# Tuning an antibody Fv against a bacterial DUF739 family protein

Target, a DUF739 family protein (possibly a single domain): MCEKIIFDYSKLKGKIIEKFKTQGNFAAANQLSDRSMSLKLNNGIGLSQEEILKWCKLLDIEISDIPVYFFIQKVSKTKLSREDT

Starting Fv, numbered sequentially along each chain: VH: EVQLQESGPSLVKPSQTLSLTCSVTGDSITDNSWSWIRKFPGNKLEYMGYINYGGNTYYHPSLKSRISITRDTSKNQYYLQLNSVTTEDTATYYCARLLRGYWGQGTSVTVSS VL: DIVLTQSPATLSVTPGDSVSLSCRASQSVNIGLHWYQQKSHESPRLLIKYTDTLQSGIPSRFSGSGSGTDFTLSINSVETEDFGMYFCQQGWNLPYTFGGGTKLEIK

Nothing here is measured; every structure and outcome is a computed prediction.

## Step 1: VH N32D + W34R + Y53F

VH Asn32 hydrogen-bonds to target Lys15 and Tyr69, VH Tyr53 rests on target Lys11 and Val68, and VH Trp34 makes no lasting contact. Would ordering this variant give me a better binder?

Prediction: Yes, a better binder, and it becomes the current lead.

Asp32 forms a salt bridge with target Lys15, despite nearby Asp65. Phe53 adds target Tyr69 to its packing, while Arg34 stays uninvolved. The charge pairing may help, but no mutation is tested alone.

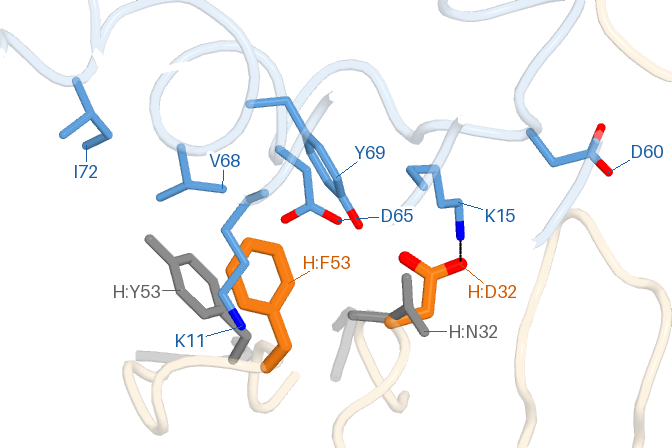
VH N32D + Y53F near target Lys11, Lys15, Val68 and Tyr69, with old side chains gray, new ones orange and target residues blue. Only one of the repeated predictions is pictured each time, with dashes for its possible hydrogen bonds; the discussion ignores those that don't recur across predictions.

## Step 2: VH F53Y + R100Q + VL W92Y

VH Phe53 touches target Lys11, Val68 and Tyr69. VH Arg100 lies against target Asp60 and near Lys19, and VL Trp92 covers target Leu53 and Ile63. What do these mutations do to the complex?

Prediction: They weaken it greatly.

No reliable binding arrangement emerges. Since the starting design accommodates VH Tyr53, the other changes are likelier causes.

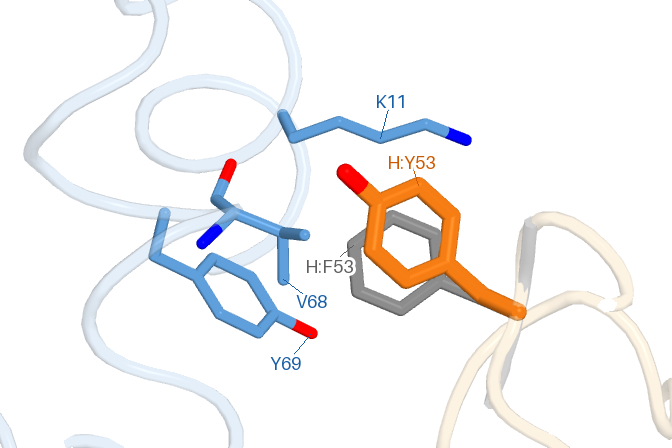
VH F53Y, overlaid on the earlier pose, beside target Lys11, Val68 and Tyr69.

## Step 3: VH F53M + L99N

VH Phe53 sits on target Lys11, Val68 and Tyr69, and VH Leu99 spans target Asp60, Ile61 and Glu62. Does this pair tend to improve or spoil binding?

Prediction: It tends to spoil it.

Met53 keeps the same partners. Asn99 hydrogen-bonds to target Glu62 and the Asp60 backbone but leaves Ile61, and VH Leu98 loses Glu62. The new polar bonds may not repay the lost packing.

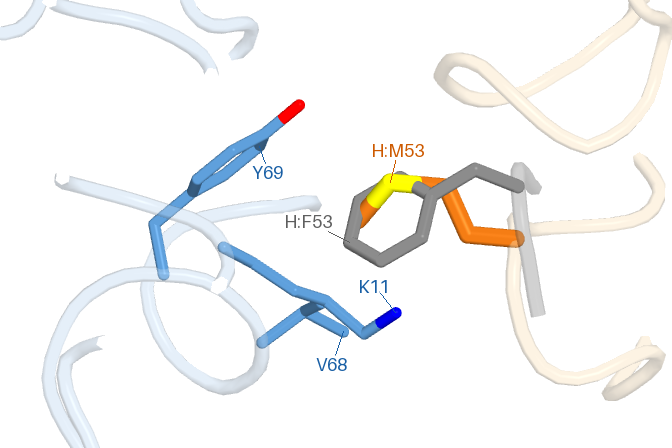
VH F53M beside target Lys11, Val68 and Tyr69.

## Step 4: VH Y50S + VL Y50Q + W92I

VH Tyr50 touches target Ser64. VL Tyr50 lies across target Cys56, Lys57 and Ile63 and hydrogen-bonds to the Ile61 backbone, while VL Trp92 covers Leu53 and Ile63. Where does this variant stand against the current lead?

Prediction: Far behind it.

The Fv cannot be placed with confidence. Stripping out these rings together probably removes too much packing surface.

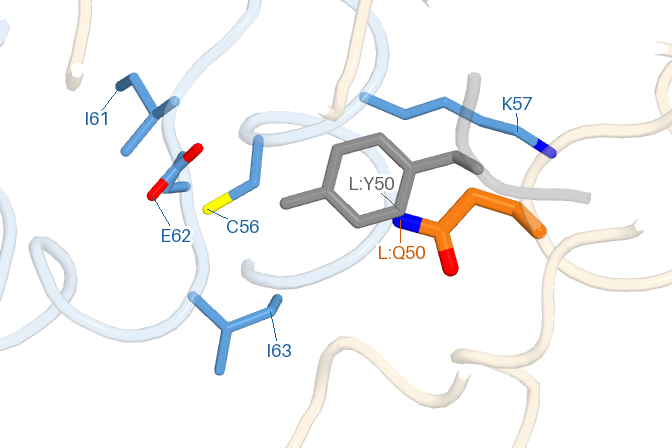
VL Y50Q near target Cys56, Lys57, Ile61 and Ile63.

## Step 5: VH L98M

VH Leu98 leans on target Glu62. Would methionine give me a better binder?

Prediction: No, an equivalent one, so leucine stays.

Met98 only grazes target Glu62, suggesting that either nonpolar chain serves here.

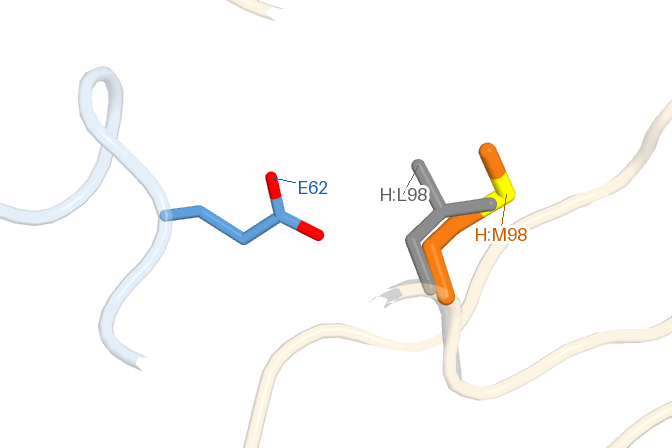
VH L98M beside target Glu62.

## Step 6: VH D32N + S33A + VL W92Y

VH Asp32 pairs with target Lys15, VH Ser33 hydrogen-bonds to target Asp65, and VL Trp92 rests on target Leu53 and Ile63. What happens to the strength of the complex?

Prediction: It falls sharply.

The model finds no trustworthy pose. A charge, a hydroxyl and the indole ring go together, so their costs cannot be separated.

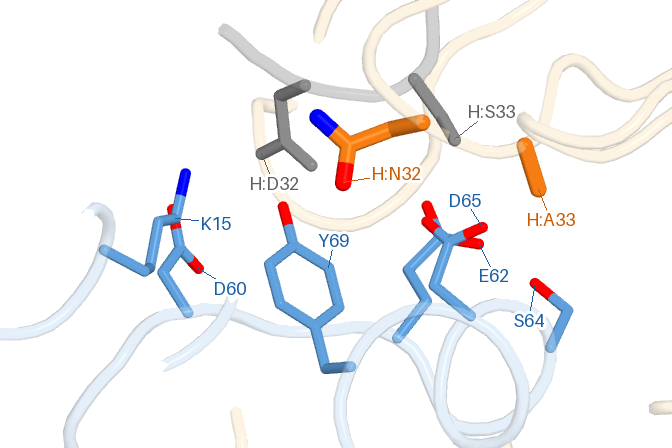
VH D32N + S33A near target Lys15, Asp65 and Tyr69.

## Step 7: VH Y50L

VH Tyr50 presses against target Ser64. Does leucine tend to improve or spoil binding?

Prediction: It tends to improve it, and this variant becomes the current lead.

Leu50 merely brushes target Ser64, and VH Phe53 loses target Tyr69. The contacts do not explain the gain.

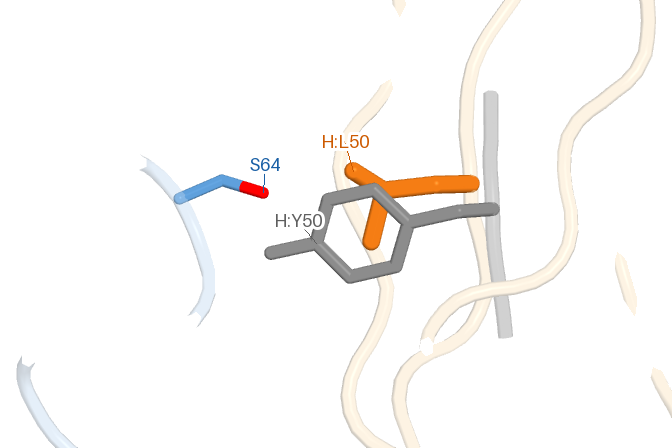
VH Y50L beside target Ser64.

## Step 8: VL T53D + W92V

VL Thr53 skims target Lys57, and VL Trp92 covers target Leu53 and Ile63. Where does this variant stand?

Prediction: Behind the current lead.

VL Asp53 gains a salt bridge with target Lys57, but Val92 leaves Leu53 and hardly reaches Ile63. VL Tyr50 also loses Ile63. Exposing this hydrophobic patch probably outweighs the new charge pair.

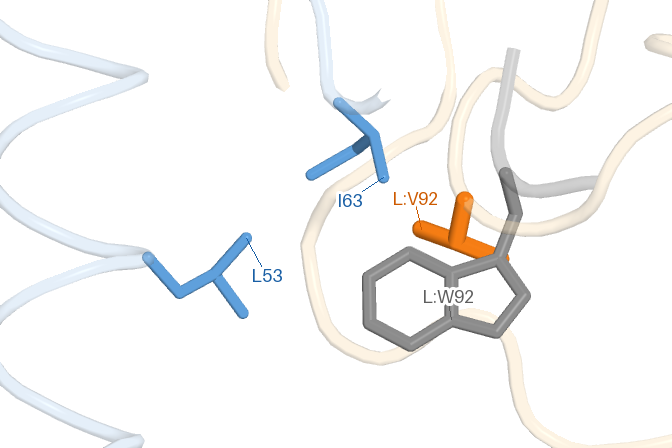
VL W92V near target Leu53 and Ile63.

## Step 9: VH I29V + VL G32A

Neither VH Ile29 nor VL Gly32 touches the target consistently. Would ordering this pair give me a better binder?

Prediction: Yes, and it becomes the current lead.

VL Ala32 just reaches target Ile63, while VH Val29 still makes no steady contact. The added methyl may fill a gap or steady the loop, though valine could also contribute.

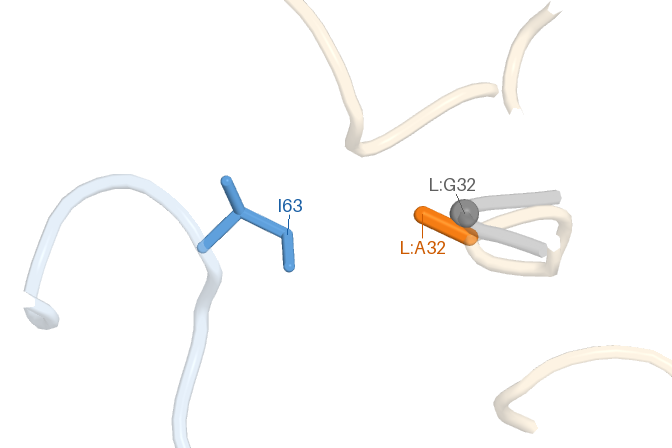
VL G32A beside target Ile63.

## Step 10: VL A32Q

VL Ala32 lightly touches target Ile63. What does glutamine do to the complex?

Prediction: It weakens it greatly.

Gln32 packs against target Ile63, but VL Tyr50 loses that residue and VH Leu98 loses Glu62. A long polar chain probably crowds its neighbors in this nonpolar spot.

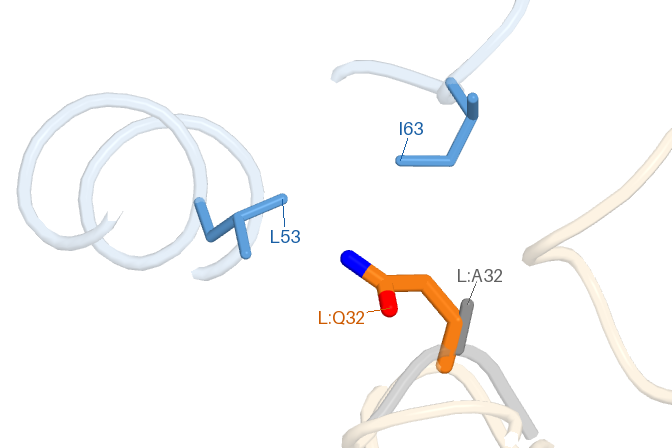
VL A32Q near target Leu53 and Ile63.

## Step 11: VH S33Y + R97E + VL Y96T

VH Ser33 bonds to target Asp65, VH Arg97 sits near like-charged target Lys15, and VL Tyr96 hydrogen-bonds to target Glu62 and Ser64. Do these mutations improve or spoil binding?

Prediction: They spoil it badly.

No dependable pose results. Glu97 might suit target Lys15, but it adds negative charge near an acidic stretch, while the other mutations probably disrupt hydrogen bonds.

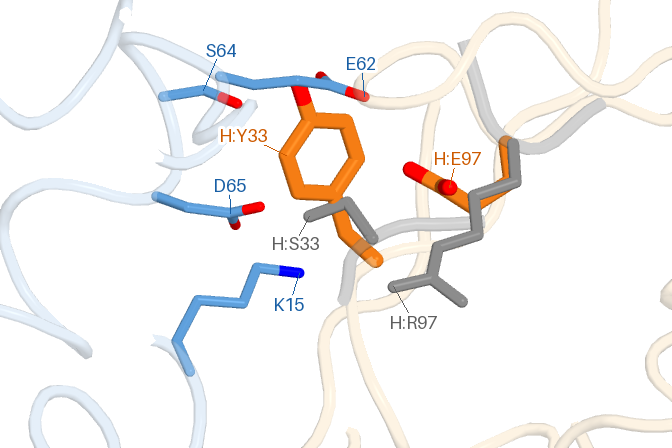
VH S33Y + R97E, overlaid on the earlier pose, near target Lys15, Glu62 and Asp65.

## Step 12: VH F53Y + VL W92Y

VH Phe53 now rests on target Lys11, and VL Trp92 on target Leu53 and Ile63. Where does this variant stand?

Prediction: Far behind the current lead.

Its placement is uncertain. Every variant carrying VL W92Y fares this way, suggesting that tyrosine cannot replace the broader indole, although that mutation is never isolated.

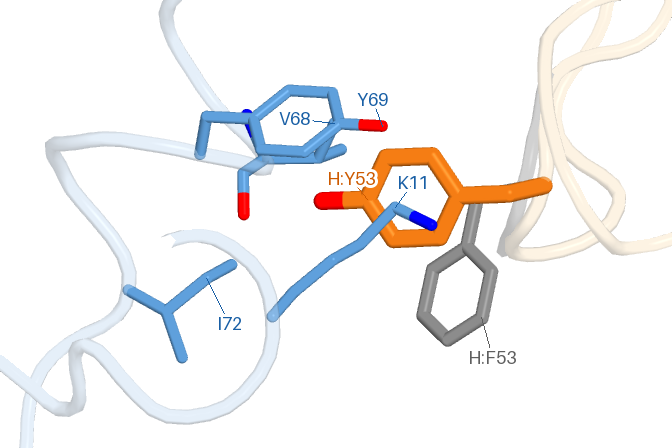
VH F53Y, overlaid on the earlier pose, near target Lys11, Val68 and Tyr69.

## Step 13: VH D32L + VL Y50N

VH Asp32 binds target Lys15 and Tyr69. VL Tyr50 contacts target Cys56, Lys57, Ile61 and Ile63. Would this pair give me a better binder?

Prediction: No, a much worse one.

No convincing complex forms in the model. Leucine cannot make aspartate's polar bonds and asparagine lacks tyrosine's reach, so either could be responsible.

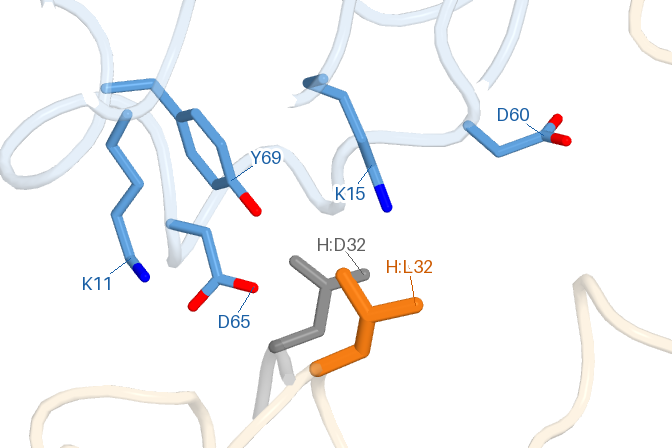
VH D32L near target Lys15, Asp65 and Tyr69.

## Step 14: VH L99K

VH Leu99 lies along target Asp60, Ile61 and Glu62. What does lysine do to the complex?

Prediction: It weakens it severely.

The pose becomes unreliable. Despite the flanking acids, this site seems to need nonpolar packing, consistent with the Asn99 variant. Burying a charge here may be costly.

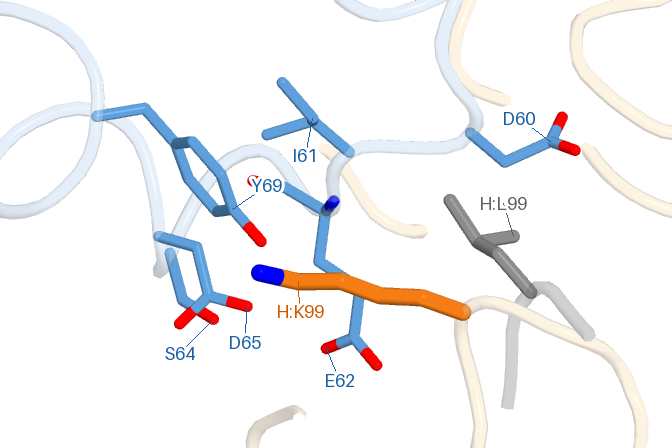
VH L99K, overlaid on the earlier pose, near target Asp60, Ile61 and Glu62.

## Step 15: VL Y96R

VL Tyr96 hydrogen-bonds to target Glu62 and to the side chain and backbone of Ser64. Does arginine tend to improve or spoil binding?

Prediction: It tends to spoil it.

Arg96 forms a salt bridge with target Glu62 but gives up Ser64, and VH Asp32 loses its bond to Tyr69. Tyrosine's well-placed hydroxyl appears to be worth more than the charge.

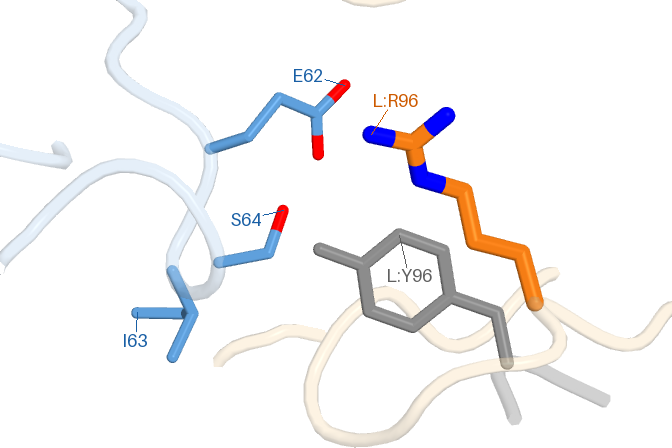
VL Y96R near target Glu62 and Ser64.

## Step 16: VL L94H

VL Leu94 nestles against target Ser64. Where does the histidine variant stand?

Prediction: Behind the current lead.

His94 hydrogen-bonds to target Ser64, but VL Tyr96 loses its bond to that residue's backbone, and VH Leu98 leaves Glu62. The new bond seems to disturb a better arrangement.

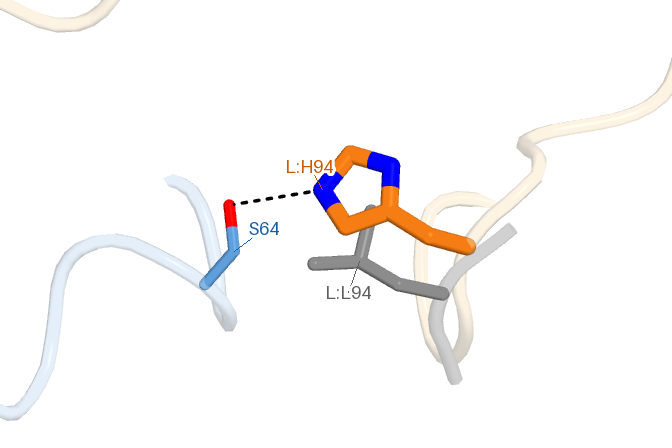
VL L94H beside target Ser64.

## Step 17: VH L50D + VL A32Y + Y50D

VH Leu50 brushes target Ser64, VL Ala32 grazes target Ile63, and VL Tyr50 covers target Cys56, Lys57 and Ile63. Would this variant give me a better binder?

Prediction: No, a far worse one.

The model settles on no clear pose. Tyr32 probably crowds its site, and the aspartates bring negative charge toward an already acidic surface.

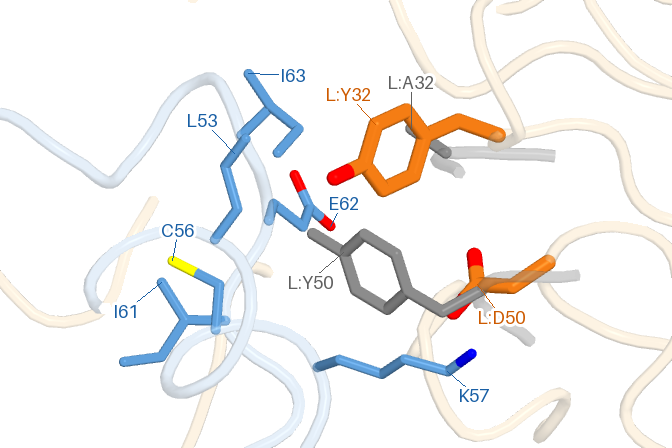
VL Y50D + A32Y near target Leu53, Cys56, Lys57 and Ile63.

## The resulting design

The best design overall comes from step 9 and carries VH I29V + N32D + W34R + Y50L + Y53F and VL G32A. It is predicted to bind far better than the start, with a confidently modelled interface.

Final Fv: VH: EVQLQESGPSLVKPSQTLSLTCSVTGDSVTDDSRSWIRKFPGNKLEYMGLINFGGNTYYHPSLKSRISITRDTSKNQYYLQLNSVTTEDTATYYCARLLRGYWGQGTSVTVSS VL: DIVLTQSPATLSVTPGDSVSLSCRASQSVNIALHWYQQKSHESPRLLIKYTDTLQSGIPSRFSGSGSGTDFTLSINSVETEDFGMYFCQQGWNLPYTFGGGTKLEIK

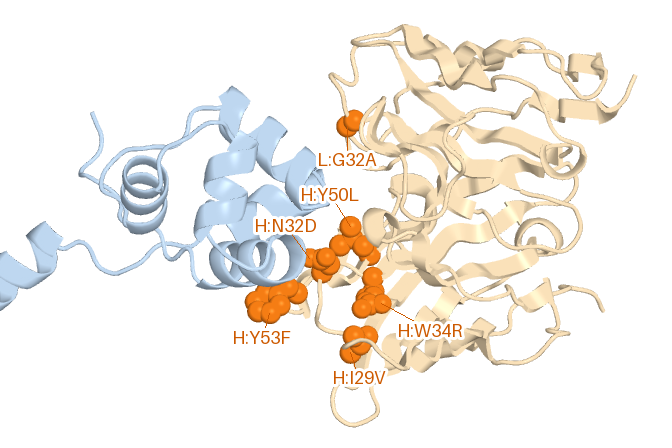
The whole final complex, with the target pale blue, the binder pale orange and side chains that differ from the start as orange spheres.

## What this target wants

The predictions favor aromatic cover for target Leu53, Cys56 and Ile63, supplied by VL Trp92 and Tyr50, with a small alanine at VL 32. The target's Asp60–Glu62 loop suits nonpolar chains at VH 98 and 99. Around target Ser64, the predictions favor VL Tyr96 for hydrogen bonding and leucines at VL 94 and VH 50.

The favored design also pairs VH Asp32 with target Lys15, VH Arg100 with Glu18, VL Lys49 with Asp60 and VL Asp52 with Lys57. VH Ser33 bonds to target Asp65 and VH Phe53 packs against Lys11, though none of these is tested alone.

The predictions argue against shrinking the VL aromatics, putting bulk at VL 32 or placing a polar chain at VH 99. They also discourage trading established packing or hydrogen bonds for a new polar contact.